Designing a minibinder against a phage ABA sandwich protein

The target was a phage ABA sandwich domain-containing protein from Bacillaceae, or possibly one domain of it. Its site was a loop rich in aromatic residues, flanked by helices bearing charged side chains.

Target sequence: MENKEIDRLVAEKVMGWDDVWQPFFPSTEIKDAWLVVEKMKDMGLFFNVCPELDACHVDIWVQSDRHQGLNPYRTVHEKTAPLAICKAALAIVGVEVT

Starting minibinder, 90 residues: SLFEEALEKLNEDQKKIFLSHYKEAEKLSPEEAKKEGKKSVEEAYEKGESEEHRLKLLAQQIYLLENGIVKSEQLIKYIKRVMQEFKDNN

Modelled complex:
């Protein structure tokens, strides 16, 4: 799936924007991806963004489970933090990105 | 107003570019202004964002919001971020 399609799906399905009046690049720009993280937090889902050597993973927590040392609700892997954030958020709303 | 805030945060060269695009937006009907704004967003995806293109978008977006053509709290937040970025880089 191309980055443009990911960006559009995030705007529509995650952010709930009916029309997009601004450029929005959450798949490549960390500033835009962080709006996605904040949106998820407002929905009660906590993102741990974990950079690795050649990749990034995002652990998704319901807040109470994290404090108790339980497993994350979901873990998502991608090459970059913006992509991992987008993939995690889209998975939450039922959109799978390959 | 967002218009006044933009003039406060932009430097003189940026202000001239912003005002030029704002005047172009004022010549358009509400429907034409919406169409041009969406076209400018698509251009950002295709070509990236030069400083002039960002100022054009800013002008179009403020025009749409302050004339009641578009109502979007999210766009207001975006515009404030963009204006602050311009100020911080000056």
């Amino acid at each position: 799936m191309e980055n443009k399609e990911i960006d559009r799906l995030v705007a529509e399905k995650v952010m709930g924007w009916d029309d997009v009046w601004q450029p929005f690049f959450p798949s490549t720009e960390i500033k835009d991806a962080w709006l996605v993280v904040e949106k998820m937090k407002d929905m009660g889902l906590f993102f741990n963004v974990c950079p690795e050597l050649d990749a990034c993973h995002v652990d998704i927590w319901v807040q109470s489970d994290r404090h108790q040392g339980l497993n994350p609700y979901r873990t998502v892997h991608e090459k970059t933090a913006p992509l991992a954030i987008c993939k995690a958020a889209l998975a939450i709303v039922g959109v799978e990105v390959t | 107003s967002l218009f006044e805030e933009a003039l406060e945060k932009l430097n003189e060269d940026q202000k001239k570019i912003f005002l030029s695009h704002y005047k172009e937006a004022e010549k358009l009907s509400p429907e034409e202004a919406k169409k041009e704004g969406k076209k400018s967003v698509e251009e950002a995806y295709e070509k990236g964002e030069s400083e002039e293109h960002r100022l054009k978008l800013l002008a179009q977006q403020i025009y749409l919001l302050e004339n009641g053509i578009v109502k979007s709290e999210q766009l207001i937040k975006y515009i404030k971020r963009v204006m602050q970025e311009f100020k911080d880089n000056n």

The target loop ran from W17 to F25, and the binder gathered around its W21, Q22 and P23, chiefly using helices 3, 4 and 5. All structures and outcomes here were computational predictions, and none was measured experimentally. Each variant was built on, and compared with, the best design so far, called the baseline.

1. Q74K, Y78R and R81E altered binder helix 5. Q74 had touched target W17 and hydrogen-bonded to Q22, Y78 had rested on Q22 and P23, and R81 had formed a salt bridge with D32. The edits were expected to hurt and were dropped. The variant could not be placed reliably on the target, leaving no contacts to show which edit mattered.

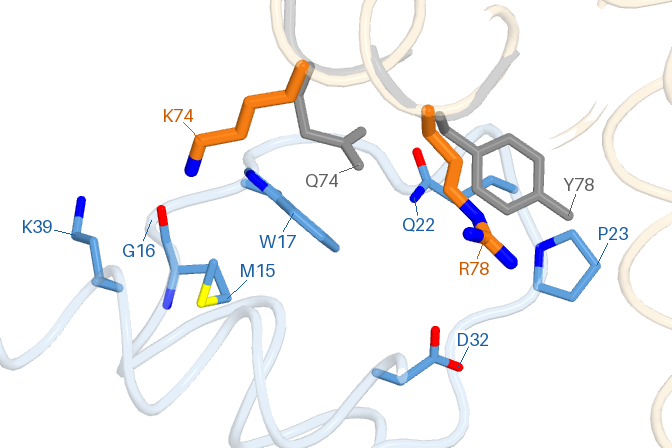
Binder edits Y78R and Q74K are overlaid on the baseline pose near target W17, Q22 and P23, with old side chains gray, new ones orange and target residues blue. In every panel, a dashed line is a polar contact in that particular model; the text counts only contacts that most of the models share.

2. The next variant combined E49P, Q61E and Y78E. Binder E49 had touched target P23, Q61 had hydrogen-bonded to the W21 backbone, and Y78 had covered Q22 and P23. Little change was predicted, so the baseline stood. P49 met target F25, E61 hydrogen-bonded to Q22, and E78 kept only Q22. A new salt bridge from binder R54 to target E29 may have offset lost packing.

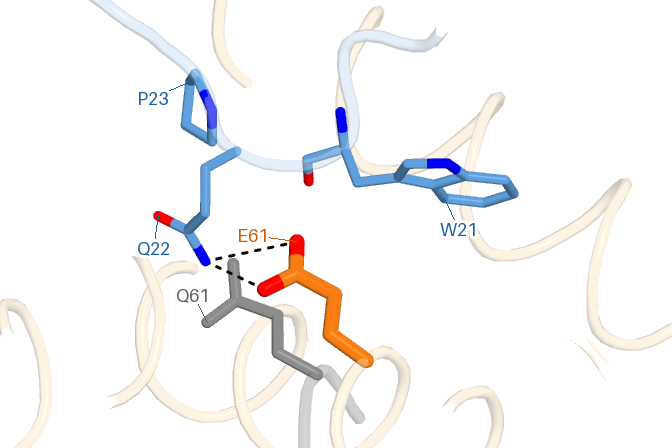
Binder edit Q61E is shown with target W21, Q22 and P23.

3. V41W and E49M replaced the binder valine lying against target W21, Q22 and P23 and the glutamate beside P23. This pair was expected to hurt and was discarded. No dependable binding arrangement emerged. Tryptophan may have been too bulky for so central a position, although its effect was not isolated.

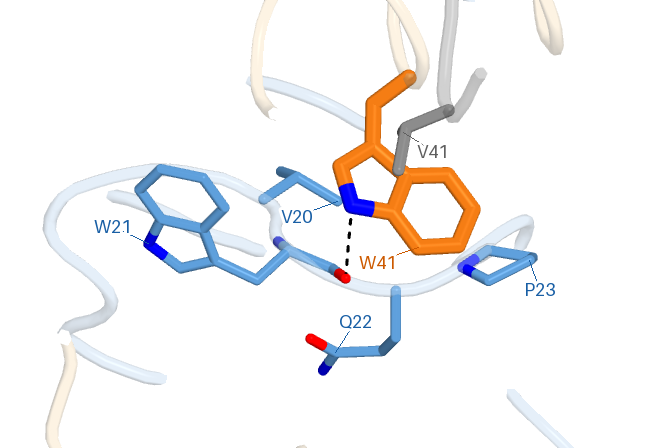
Binder edit V41W appears beside target V20 through P23.

4. K34L, V70R and Y78H came together. Binder K34 and V70 had flanked target W21, while Y78 had touched Q22 and P23. The set was expected to make little difference and was not kept. L34 and R70 still met W21, R70 paired with target D19, and H78 hydrogen-bonded to Q22. Losses elsewhere, including binder Y45's packing against target F24, perhaps cancelled these gains.

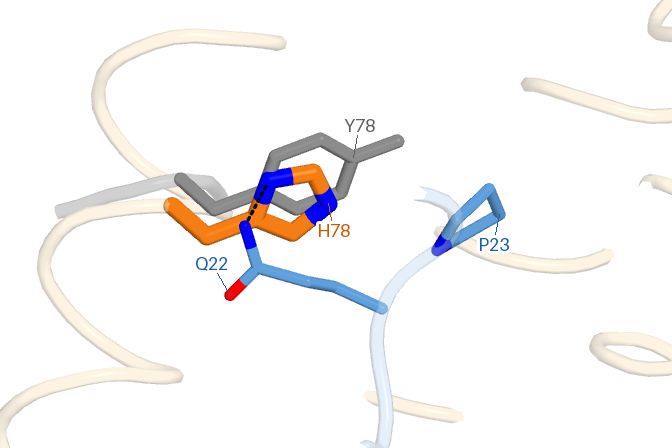
Binder edit Y78H is shown with target Q22 and P23.

5. R81H alone replaced the helix 5 arginine that had paired with target D32. The edit was expected to hurt, so arginine stayed. The variant had no reliable placement. Histidine, shorter and mostly uncharged, probably could not match arginine's reach to polar partners, though variant 4 had lost the same salt bridge without net harm.

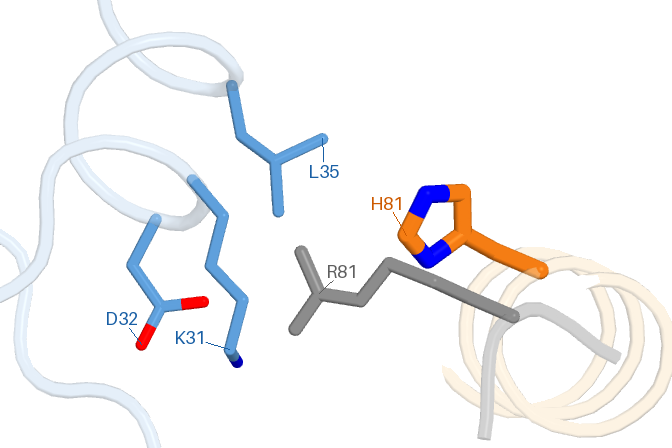
Binder edit R81H appears near target K31, D32 and L35.

6. V41I added one carbon to the helix 3 residue touching target W21, Q22 and P23. This was expected to help, and the variant became the baseline. Isoleucine kept those partners, and binder K38 gained a hydrogen bond to the target V20 backbone. A snugger fit against the loop may have outweighed the loss of salt bridges from binder R81 and E85.

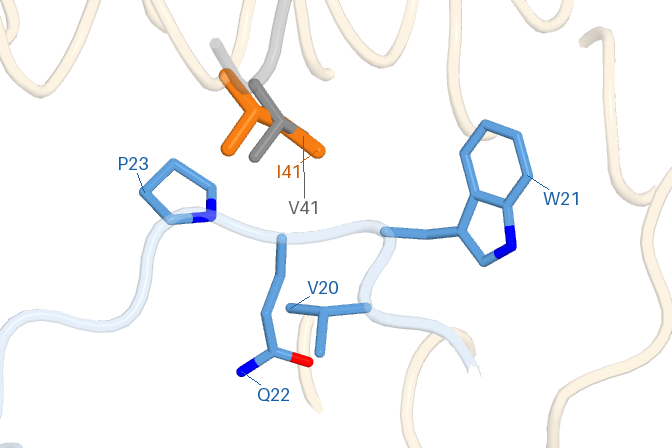
Binder edit V41I is shown against target V20 through P23.

7. I41L put an isomer in place of the binder isoleucine contacting target W21, Q22 and P23. The swap was expected to hurt, and I41 remained. Leucine also reached V20, but binder Q74 lost its hydrogen bond to Q22, and binder R54 approached the similarly charged target K31. With size unchanged, the different branching presumably shifted how the binder sat.

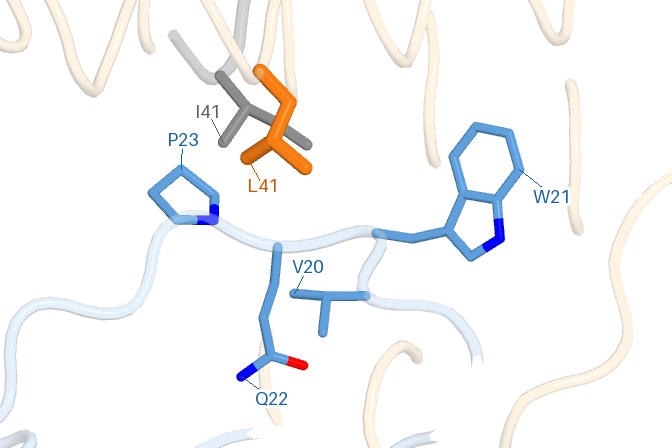
Binder edit I41L is drawn with target V20 through P23.

8. Y45I, V70L and Q74I introduced aliphatic side chains. Binder Y45 had touched target K4 and F25, V70 had met W21, and Q74 had touched W17 and hydrogen-bonded to Q22. Together they were expected to hurt and were set aside. I45 retained only F25, L70 stayed on W21, and I74 kept W17 but could not form the hydrogen bond. Losing either the ring or the amide could have been responsible.

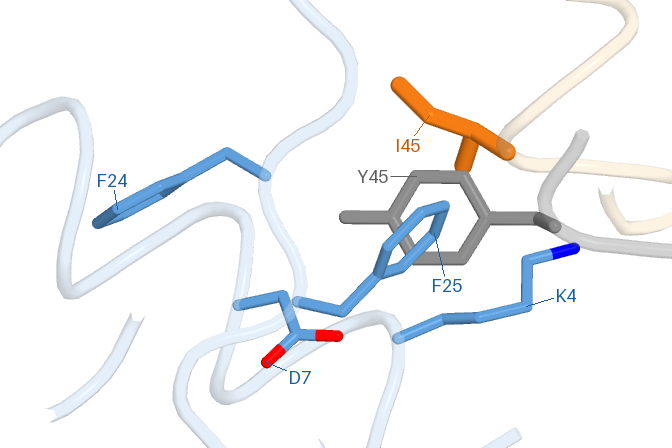
Binder edit Y45I appears with target K4, D7, F24 and F25.

9. E49V, V70D and K80E redistributed the binder's charges. E49 had touched target P23 and V70 had touched W21, while K80 had no lasting partner. The combination was expected to hurt, leaving the baseline unchanged. V49 moved to target F25, neither D70 nor E80 held a contact, and binder Q74 lost its bond to Q22. Aspartate probably suited position 70 poorly, near both a tryptophan ring and the target's acidic D19.

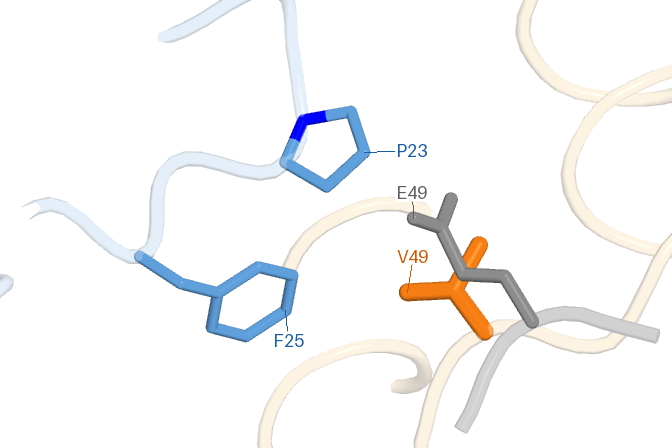
Binder edit E49V is shown with target P23 and F25.

10. I41V, E49Q and Q61G followed. Binder I41 had contacted target W21 through P23, E49 had touched P23, and Q61 had hydrogen-bonded to the W21 backbone. The trio was expected to help and was carried forward. V41 lost W21, Q49 kept P23, and G61 made no stable contact. Meanwhile, binder Q74 traded its Q22 hydrogen bond for one to the target D19 backbone, and R81 regained D32. Because valine had been less favored before, the gain plausibly came from the other edits, perhaps by letting the loop settle differently.

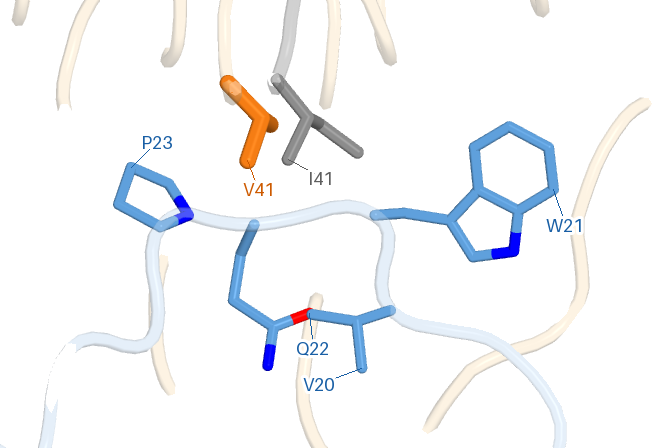
Binder edit I41V appears beside target V20 through P23.

11. Q14E changed a helix 2 residue with no regular target contact, and A44S changed a helix 3 residue touching target P23 and F25. The expected effect was neutral, and neither edit was retained. E14 stayed out of the interface, S44 touched only F25, and binder Y45 gained a hydrogen bond to target D7. Serine was apparently small enough to fit.

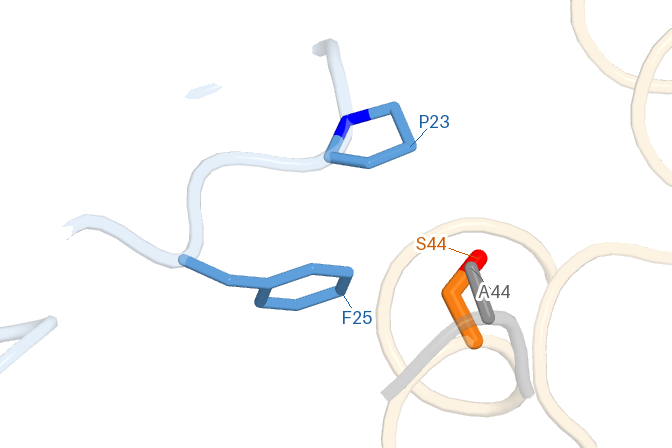
Binder edit A44S is drawn with target P23 and F25.

12. A44L and Y78E replaced the binder alanine against target P23 and F25 and the tyrosine against Q22 and P23. They were expected to hurt greatly and were dropped. No trustworthy complex was predicted. Since Y78E had been tolerated in variant 2, crowding by leucine was a plausible cause, although the accompanying residues differed.

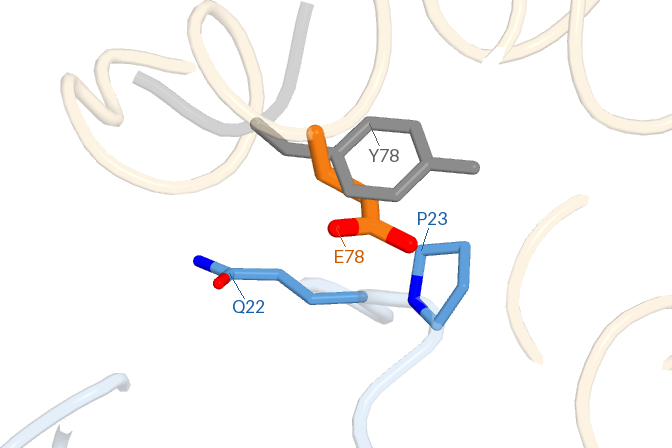
Binder edit Y78E is shown with target Q22 and P23.

13. V41L, L75Y and E85N spanned binder helices 3 and 5. V41 had touched target Q22 and P23, L75 had touched W21 and Q22, and E85 had paired with K31. The set was expected to hurt severely and was rejected. L41 reached W21 and Y75 hydrogen-bonded to its backbone, but N85 lost K31, while binder Q74 and R81 lost their bonds to D19 and D32. Added central bulk may have displaced helix 5.

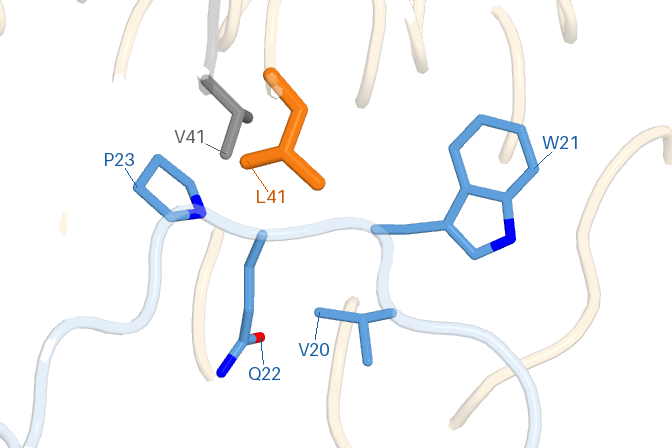
Binder edit V41L appears with target V20 through P23.

14. A44M and Y45W enlarged neighboring binder residues that had both touched target F25, with A44 also on P23 and Y45 on K4. Expected to hurt, the pair was not adopted. M44 kept only P23, and W45 added target N3. Binder K38 and Q74 lost hydrogen bonds to the loop backbone, suggesting that the larger side chains pushed the loop away.

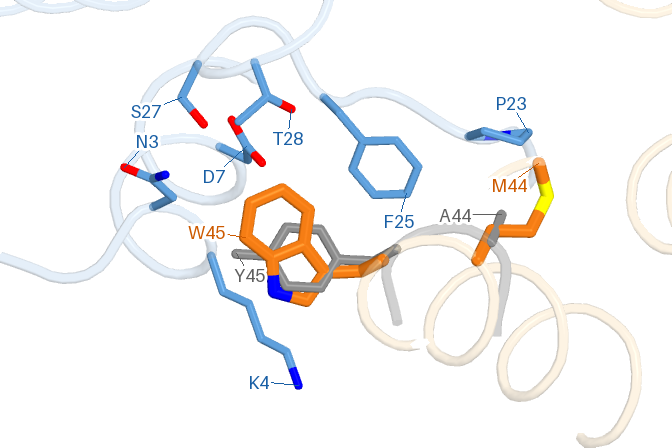
Binder edits Y45W and A44M are shown near target N3, K4, P23 and F25.

15. G37Y, A44S and D88E were made together. Of these binder positions, only A44 had consistently touched the target, at P23 and F25. The edits were expected to help, giving a new baseline. Y37 lay against target W21 and hydrogen-bonded to its backbone, S44 kept both partners, and E88 had none. Binder S72 and Q74 also gained contacts with W21. Tyrosine, offering both a ring and a hydroxyl, was a plausible contributor, but it was never tested alone.

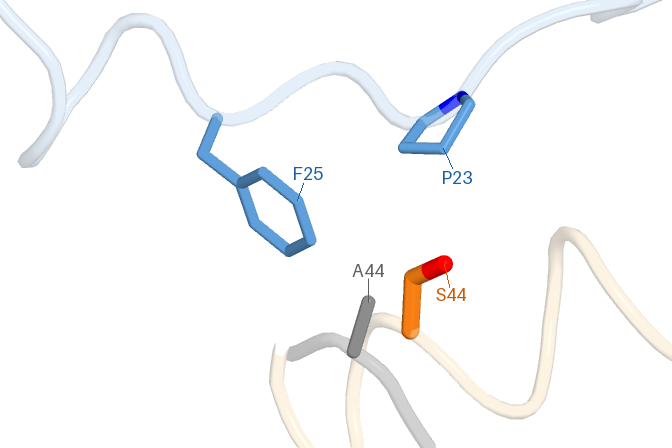
Binder edit A44S appears beside target P23 and F25.

16. V41I and K80G changed the binder valine touching target Q22 and P23 and a helix 5 lysine with no persistent contact. The pair was expected to help, and both were kept. I41 added contact with W21, while G80 remained outside the interface. The agreement with variant 6 pointed to isoleucine's packing, though glycine's share was unknown.

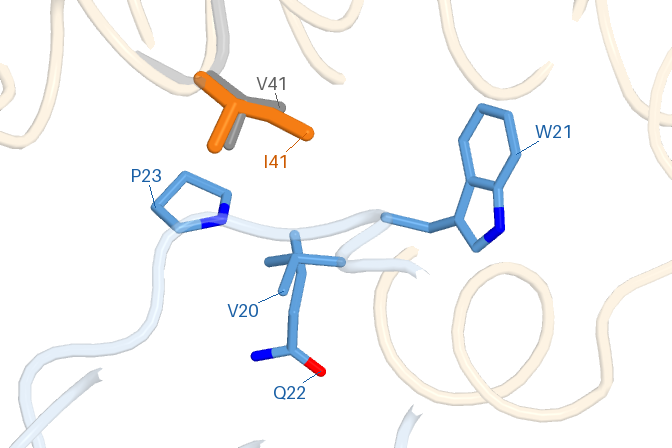
Binder edit V41I is drawn against target V20 through P23.

Variant 16 was the best design overall, with a confidently modelled interface and predicted binding far better than that of the start. It carried G37Y, V41I, A44S, E49Q, Q61G, K80G and D88E.

Final sequence: SLFEEALEKLNEDQKKIFLSHYKEAEKLSPEEAKKEYKKSIEESYEKGQSEEHRLKLLAQGIYLLENGIVKSEQLIKYIGRVMQEFKENN

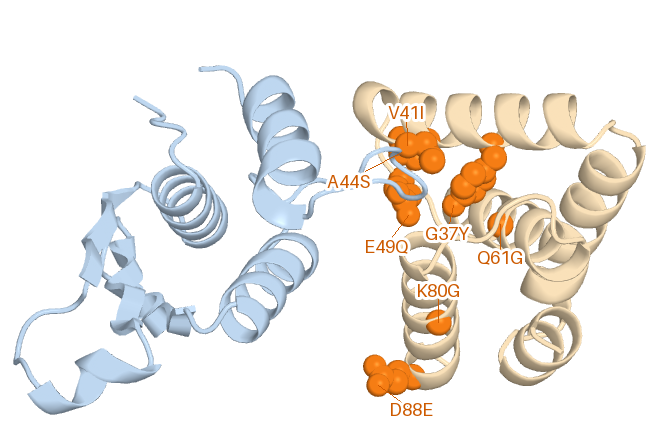
The final complex shows the target in pale blue and the binder in pale orange, with side chains that differ from the start as orange spheres.

The predictions favored a binder that surrounded target W21, covered P23 and hydrogen-bonded to the loop's backbone. Around W21, that meant tyrosine at binder position 37, aliphatic residues at 70 and 75, and lysines at 34 and 38, the latter also pairing with target D19. Position 41 did best with beta-branched isoleucine, and position 44 with a small residue against P23 and F25. Tyrosine at 45 and glutamine at 74 combined packing with backbone hydrogen bonds, while arginine at 81 and glutamate at 85 served the polar edge. Glutamine at 49 and glycine at 61 were favored only as part of a combined change.

The predictions disfavored leucine at 41 and histidine at 81. Less certainly, because the edits came in groups, they also argued against tryptophan at 41, added bulk at 44 or 75, aspartate at 70, and replacing binder Y45 or Q74. Extra contacts from a larger side chain tended not to pay when they cost hydrogen bonds to the target loop.